User: A methionine on a helix of the target, FMN reductase (NADH) RutF, lies among the aromatic side chains of a nanobody. How do the two proteins meet?

Target: MALADHASDTMTALATASEDDVFAIPTVEKQVYRDGMARLAAAVNIITSTGEGGWVGFTASAVTSVTDSPATLLVCVNKGVQAHATLSANRILCVNTVAGPHEDLAMAFAGGSKDMATRFAGAEWTTMVTGAPVLEGAAVAFDCRVSNIMSGASHDVFFCEVLAVRHSPEADALVYHARKFHRLS

Starting nanobody: QVQLQESGGGLVQPGGSLRLSCAASGFTFSDGIMNWVRQAPGEGREWVSSIFLTDGKTYYADSVKGRFTIARDNVKNTLYLLMDSLKSDDTAVYYCARRTPGPSGKIQDYDSWGQGTQVTVSS

A model of the two together, with the target as the first chain:
């Protein structure tokens, strides 16, 4: 790296340093990242579980398939959400991918609610194998046990082995893109 | 810099009506999600209503459906909450808040808040 002095050598030193080490480049500003992620279309999911305090749930879009050998998906969970402790302790969850009619429900599970029972009262729920609540009429539901949790600074990544799957074949898909909901028919 | 300023709170009798306003600046008022959130004494914050600025779709908590209406005026950059049939349970500080969903799709992380306006429903 060339020795920088005031004006004349600064650009050479910076160019040399930045060309040599991608790992020294700072990450983008938070708002720049969020604006970009708003353009990444995603399914809308209600993540549900149960534990000693009853049913819990929250709305999320950070769900993706990991592998089919064994059937595994991941869910990214903010450490600050009410449901995080229950998910960490009981190691079960259901991923309920919502359909077009469920926009109001998705917003309710995304909002700050005084109690969890009020969120669940807006829909019909059943179970499959884990005991986690399963949304009637969801586009698809994945009932899971948590096999591993990778801890991050603000979020944990829950690796979830899928034990049962249920479809609603007549359901439209609901997609979040560009800060609005889209119904795919 | 996003700035939000609520007004229009006050004392009202049960069954009465109020209109809250939130003057917004520092962002394009045609993008994002605008929200009303309330906090009663000694309780946590409770989501009340949202409007998606991109398409105007509105959403309401069950506790206020049919009584409250969220609206916007893009010319004035102002968000409104029209509150009818007020009950004592509606007593709270009402906040205007903006959110842009984060990387996990969670939308409970509001990125801008107003100072709040007090609504008191008392006989």
């Amino acid at each position: 790296m060339a020795l920088a002095d005031h004006a004349s050598d600064t650009m050479t030193a910076l160019a040399t340093a930045s060309e040599d080490d991608v790992f020294a480049i700072p990450t983008v500003e938070k708002q720049v990242y969020r604006d970009g992620m708003a353009r990444l279309a995603a399914a809308v999911n209600i993540i549900t579980s149960t534990g000693e305090g009853g049913w819990v749930g929250f709305t999320a879009s950070a769900v993706t398939s990991v592998t089919d050998s064994p059937a595994t998906l991941l869910v990214c969970v903010n450490k600050g959400v009410q449901a995080h402790a229950t998910l960490s302790a009981n190691r079960i969850l259901c991923v309920n991918t919502v359909a077009g009619p469920h926009e109001d429900l998705a917003m309710a599970f995304a909002g700050g609610s005084k109690d969890m029972a009020t969120r669940f009262a807006g829909a019909e729920w059943t179970t499959m194998v884990t005991g986690a609540p399963v949304l009637e009429g969801a586009a698809v539901a994945f009932d899971c046990r948590v096999s591993n949790i990778m801890s991050g600074a603000s979020h944990d990544v829950f690796f979830c082995e899928v034990l049962a799957v249920r479809h609603s074949p007549e359901a439209d898909a609901l997609v979040y893109h560009a800060r609005k909901f889209h119904r795919l028919s | 810099q996003v700035q939000l300023q609520e007004s229009g709170g006050g004392l009202v009798q049960p069954g009465g009506s109020l209109r809250l306003s939130c003057a917004a600046s520092g962002f394009t008022f045609s993008d994002g999600i605008m929200n009303w959130v309330r906090q009663a004494p000694g309780e946590g914050r409770e989501w009340v209503s949202s409007i998606f600025l991109t398409d105007g779709k509105t959403y309401y908590a069950d506790s206020v459906k049919g009584r409250f209406t969220i609206a916007r005026d893009n010319v004035k950059n102002t968000l409104y909450l029209l509150m009818d049939s007020l009950k004592s349970d509606d007593t709270a500080v009402y906040y205007c808040a903006r959110r842009t969903p984060g990387p996990s799709g969670k939308i409970q992380d509001y990125d801008s808040w107003g100072q709040g306006t007090q609504v008191t429903v008392s006989s």

Expert: That methionine is M107, touched by binder W47 in the framework and F52 and Y59 in CDR2. Binder D31 and K57 form salt bridges with target R179 and E103, respectively. Numbering is sequential along each chain. All structures and binding outcomes here are computed, with no experiment behind them.

User: In CDR3, is K to D at position 106 with I to F at position 107 an improvement or a regression?

Expert: A large predicted improvement, so this mutant becomes the parent sequence. Binder K106 has no stable partner, whereas D106 hydrogen-bonds to target N78. F107 keeps isoleucine's contact with target A110 and also reaches T59, Y176 and F181. Either mutation could account for the gain.

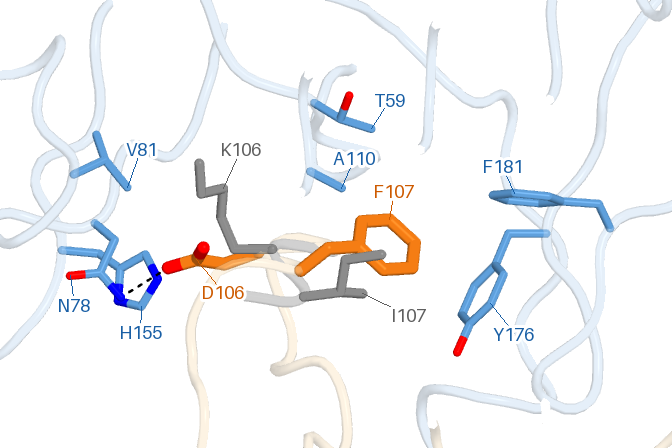
K to D at position 106 and I to F at position 107, old side chains gray and new orange, with target T59, N78, A110, Y176 and F181 in blue. Dashes in these pictures mark polar contacts in a single prediction; a bond that most other predictions lack is treated as absent in the text.

User: Does binding rise after G to I at position 102?

Expert: Yes, predicted binding rises, and the mutation is kept. This CDR3 glycine only grazes target R34, while isoleucine rests against Y33, R34 and M37. The added nonpolar contact may outweigh losses at binder P103 and S104.

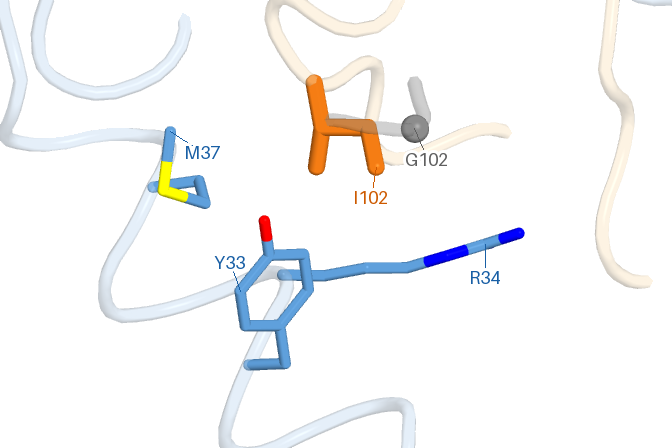
G to I at position 102, with target Y33, R34 and M37.

User: Does S to P at position 104 with F to V at position 107 raise binding?

Expert: It doesn't; it lowers predicted binding, so the parent sequence stays. Proline trades a backbone hydrogen bond to target H155 for contact with M37. Valine merely brushes target T59, giving up the ring's packing against A110 and Y176. Either loss could matter.

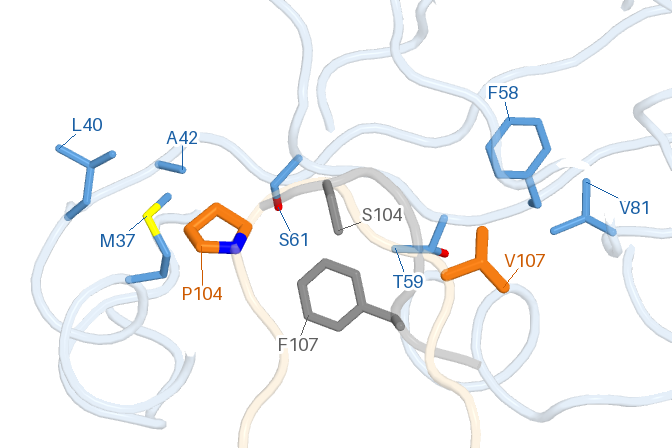
S to P at position 104 and F to V at position 107, with target M37 and T59.

User: Is S to N at position 50, in CDR2, an upgrade?

Expert: No, it's a predicted downgrade. Both side chains only skim target M107, and binder W47 even gains contact with target G112, so the contacts don't explain the drop.

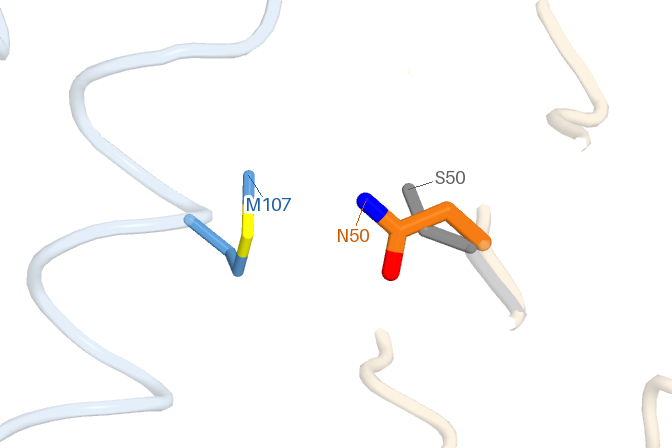
S to N at position 50, with target M107.

User: What is the verdict on D to E at position 31, in CDR1, with Y to D at position 59?

Expert: Strongly unfavourable; predicted binding falls sharply, and the mutant cannot be placed reliably. In the parent sequence, D31 pairs with target R179, and Y59 lies against target E103, D104, M107 and F181. Replacing that ring with an acid beside acidic residues plausibly hurts, though glutamate at position 31 may contribute.

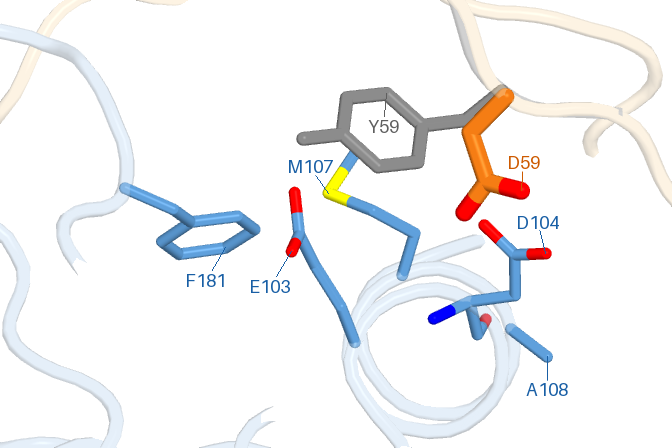
Y to D at position 59, overlaid on the earlier pose, with target E103, D104, M107 and F181.

User: P to G at position 101 with F to Q at position 107 would impair recognition. True?

Expert: Not true; recognition is predicted to improve, and this becomes the parent sequence. Glycine loses proline's packing and backbone hydrogen bond with target Y176. Glutamine exchanges the ring's contacts for packing against target G111 and a hydrogen bond to its backbone. The pose shifts, and binder T100 gains hydrogen bonds to target Q31 and R179, so the benefit may come from CDR3 resettling as a whole.

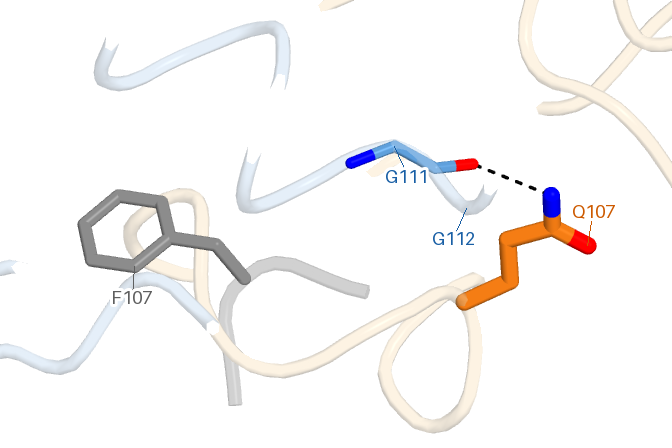
F to Q at position 107, the old binder overlaid on the new pose, with target G111 and G112.

User: Is I to F at position 102 an improvement or a regression?

Expert: Neither; it is predicted to perform on par, and isoleucine stays. In the shifted pose, binder I102 touches target S61 and Y176. Phenylalanine adds V44, T59 and A60, but the wider contact brings no evident benefit.

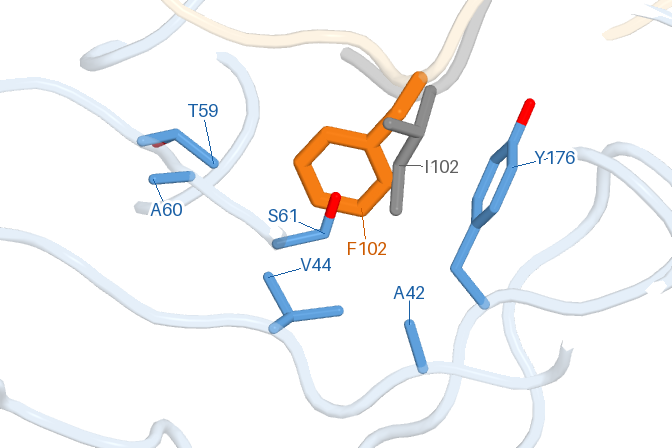
I to F at position 102, with target V44, T59, A60, S61 and Y176.

User: Does binding rise after D to E at position 109 with Y to F at position 110, both in CDR3?

Expert: No, computed binding falls. Binder D109's backbone hydrogen bond to target R34 gives way to a glutamate bond with N78, and binder T100 also loses its bond to R34. Position 110 loses only a faint touch on target G111. Releasing R34 may be the cost, though the mutations are not separated.

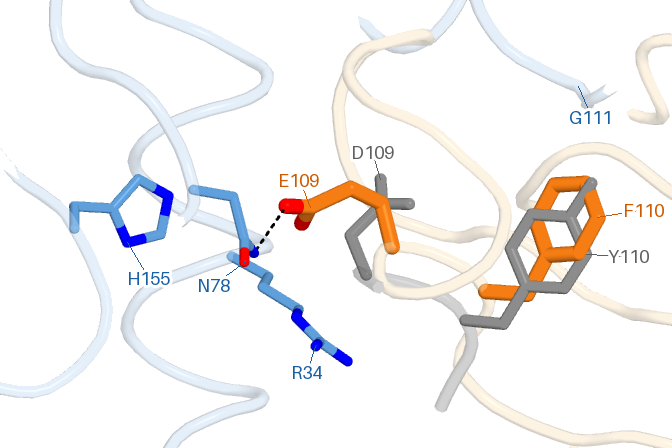
D to E at position 109 and Y to F at position 110, with target R34, N78 and G111.

User: Does D to Y at position 109 raise binding?

Expert: It doesn't; modelled binding drops. Tyrosine hydrogen-bonds to target N78 and H155, but the backbone bond to R34 again disappears, and binder Q108 leaves target V81. Both replacements suggest that reaching N78 is a poor exchange for holding R34.

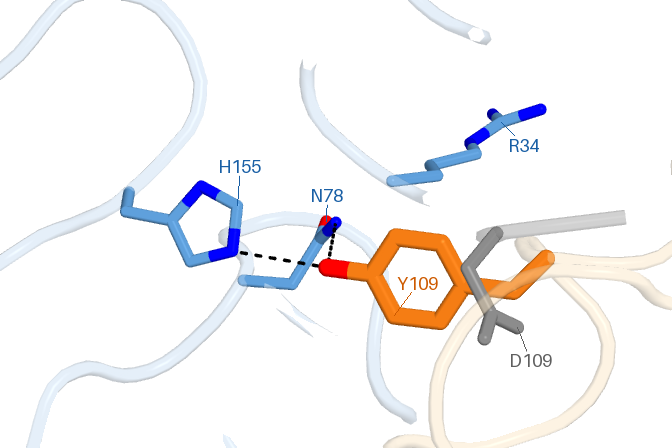
D to Y at position 109, with target R34, N78 and H155.

User: Is Y to W at position 59 an upgrade?

Expert: No, it's a large predicted downgrade. Tryptophan touches the same target residues but lacks the hydrogen bond to E103. Binder W47 also loses its packing against target M107 and A108 and its backbone bond with G112. The bulkier ring probably disturbs this neighbouring patch.

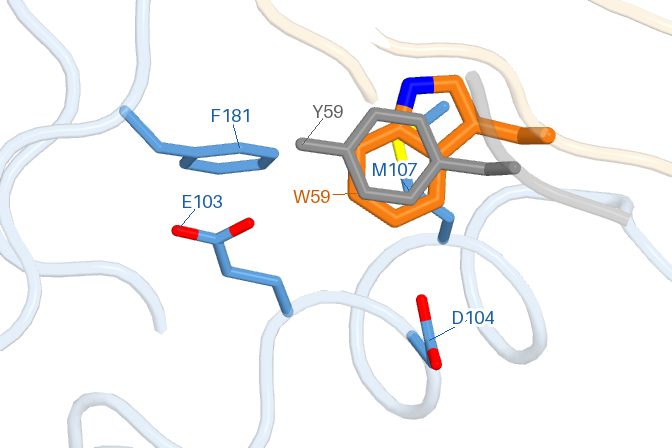
Y to W at position 59, with target E103, D104, M107 and F181.

User: What verdict goes to Y to N at position 59 with T to Y at position 100?

Expert: Unfavourable; predicted binding goes down. Asparagine hydrogen-bonds to target D104 and still touches M107, but loses E103 and F181. In CDR3, Y100 gains a hydrogen bond to target D35 and more packing, while threonine's bond to R34 goes, as does binder D109's. The missing ring, the lost R34 bonds or both could be responsible.

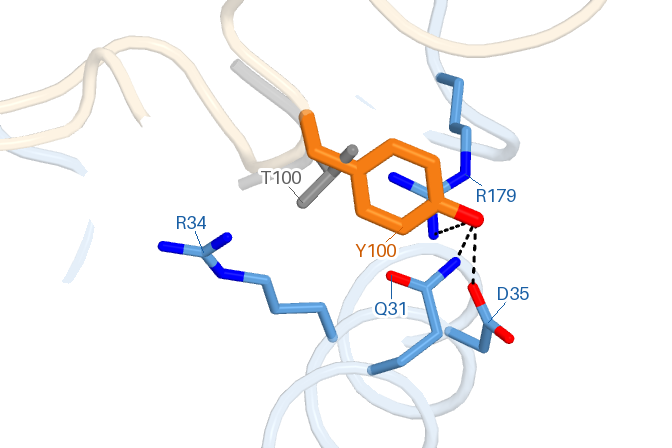
T to Y at position 100, with target Q31, R34, D35 and R179.

User: Y to F at position 59 would impair recognition. True?

Expert: Not true; predicted recognition stays steady, and the parent sequence keeps tyrosine. Phenylalanine loses the hydrogen bond to target E103 but preserves the packing against E103, D104, M107 and F181. The six-membered ring therefore seems to matter more than its hydroxyl.

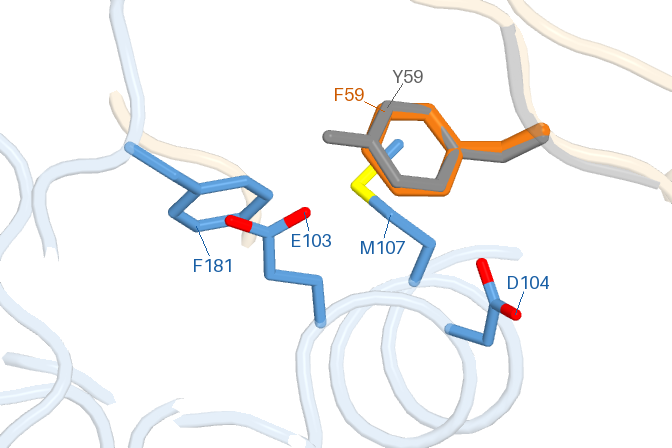
Y to F at position 59, with target E103, D104, M107 and F181.

User: Is D to Y at position 31 with F to Y at position 52 an improvement or a regression?

Expert: A large predicted regression, with no trustworthy pose. In the parent sequence, F52 nestles against target M107, R179, K180 and F181, where an added hydroxyl might fit poorly. Tyrosine at position 31 also cannot form the salt bridge to target R179. Neither mutation can be singled out.

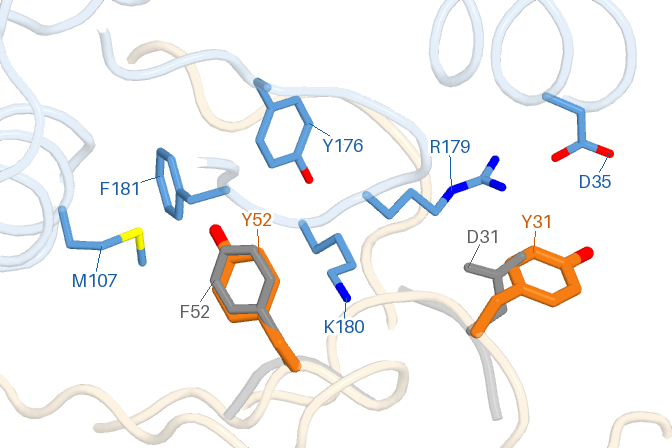
D to Y at position 31 and F to Y at position 52, with target M107, R179, K180 and F181.

User: Does binding rise after G to V at position 105, in CDR3?

Expert: No, it is predicted to fall. Glycine's backbone hydrogen-bonds to that of target T59, whereas valine only grazes T59 and H155. Binder R99, T100 and D106 lose contacts with target A110, R34 and V81, respectively, suggesting that the added side chain displaces the loop.

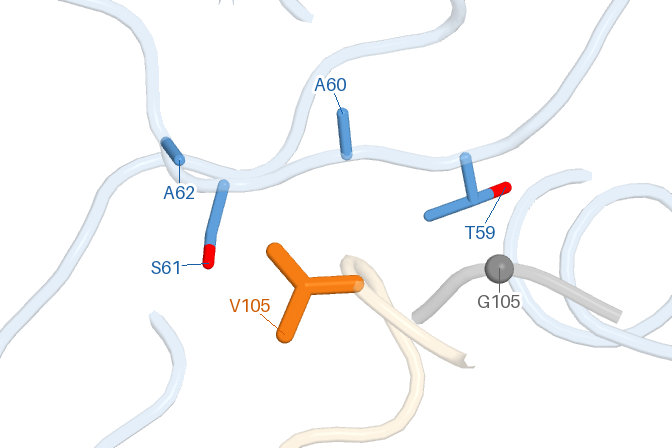
G to V at position 105, the old binder overlaid on the new pose, with target T59, A60 and S61.

User: Does F to D at position 52 with D to S at position 106 raise binding?

Expert: It doesn't; expected binding is far lower, and the mutant's placement is uncertain. Aspartate puts a charge where a ring lies against nonpolar target M107 and F181. In the parent sequence, D106 touches target V81, hydrogen-bonds to the backbone of Q82 and makes a salt bridge with R119 that serine cannot form. Both mutations may contribute.

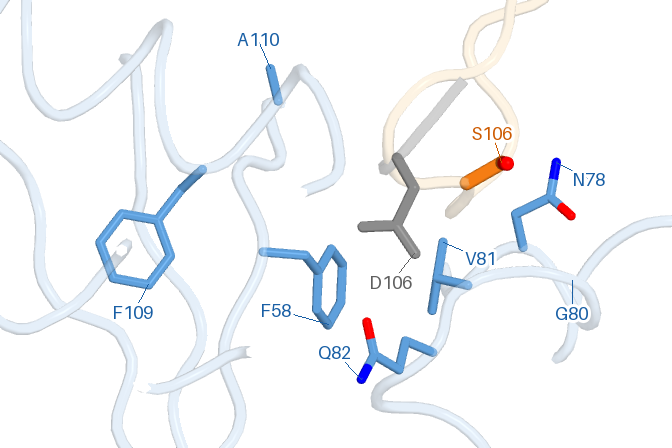
D to S at position 106, overlaid on the earlier pose, with target N78, G80, V81 and Q82.

User: Is S to H at position 104 an upgrade?

Expert: No, it's a computed downgrade. Serine lightly brushes target T59, A60 and A110, while histidine presses against A60. Binder D31 also ends up near the like-charged target D35. The loop may accommodate a larger residue poorly, though the contacts offer only a weak explanation.

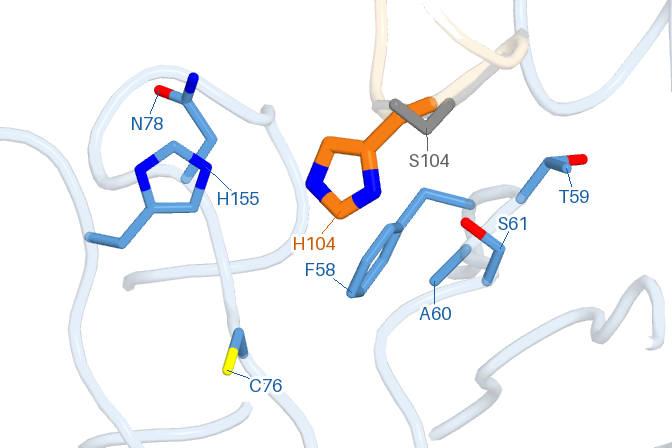
S to H at position 104, with target T59, A60 and S61.

User: What is the verdict on G to R at position 105?

Expert: Unfavourable; modelled binding goes down. Arginine keeps the backbone bond to target T59 and touches F58 and A110, but brings its positive charge near R119. Binder R99, T100 and D106 lose the same contacts as with valine, so the shared problem may be fitting a side chain here.

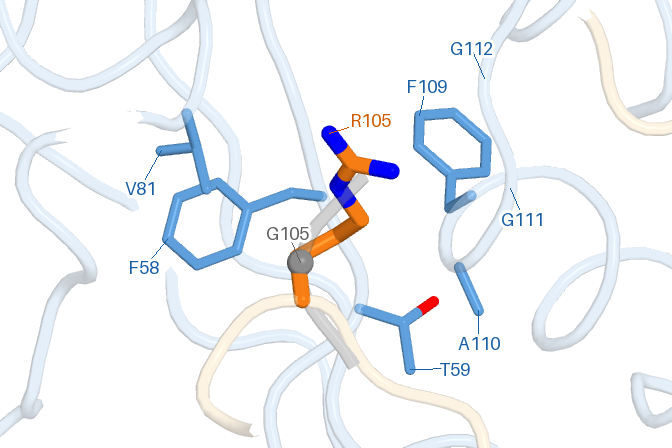
G to R at position 105, with target F58, T59, V81 and A110.

User: T to K at position 54, in CDR2, with S to Q at position 104 would impair recognition. True?

Expert: True, recognition is predicted to be greatly impaired. Threonine rests against target R179 and hydrogen-bonds to its backbone, whereas lysine forms a salt bridge with target D104. Glutamine replaces serine's faint contacts with packing against target M37 and Y176 and a hydrogen bond to M37's backbone. The binder sits in a different pose, which either mutation could cause.

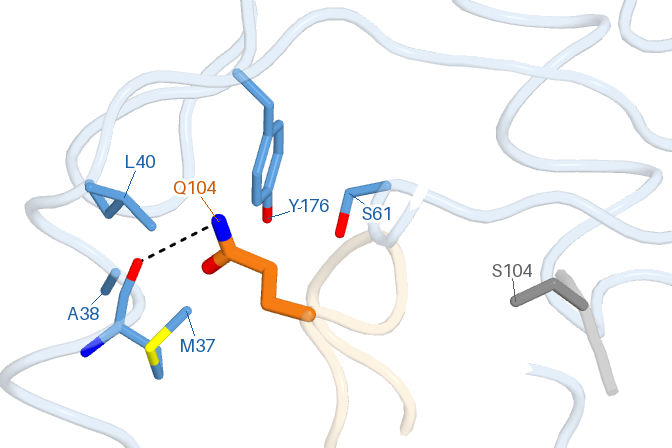
S to Q at position 104, the old binder overlaid on the new pose, with target M37 and Y176.

User: Which design comes out best overall?

Expert: The current parent sequence, which differs from the start by G101, I102, D106 and Q107. It is predicted to bind far better than the starting nanobody, with a confidently modelled interface.

Final nanobody: QVQLQESGGGLVQPGGSLRLSCAASGFTFSDGIMNWVRQAPGEGREWVSSIFLTDGKTYYADSVKGRFTIARDNVKNTLYLLMDSLKSDDTAVYYCARRTGIPSGDQQDYDSWGQGTQVTVSS

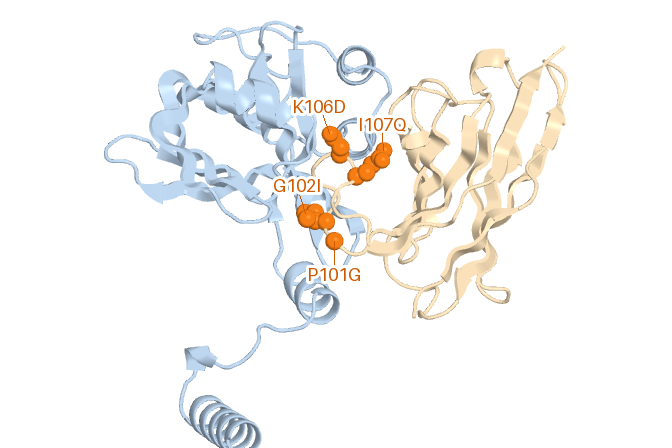
The whole final complex, target pale blue and binder pale orange, with side chains that differ from the start as orange spheres.

User: What does this target want from a binder?

Expert: The predictions favour aromatic packing around target M107 from binder W47, F52 and either tyrosine or phenylalanine at position 59. Beside that patch, binder D31 and T54 hold target R179. In CDR3, they favour isoleucine or phenylalanine at 102, a small serine at 104 and glycine at 105, with T100 and D109 bonding to target R34. Binder D106, which pairs with target R119, and the combination of G101 and Q107 also belong to the favoured loop, though none is tested alone.

The predictions argue against tryptophan at binder position 59, asparagine at 50, tyrosine at 109 and larger side chains at 104 or 105. They also suggest avoiding acids in place of the rings at 52 and 59, although that evidence comes only from double mutants.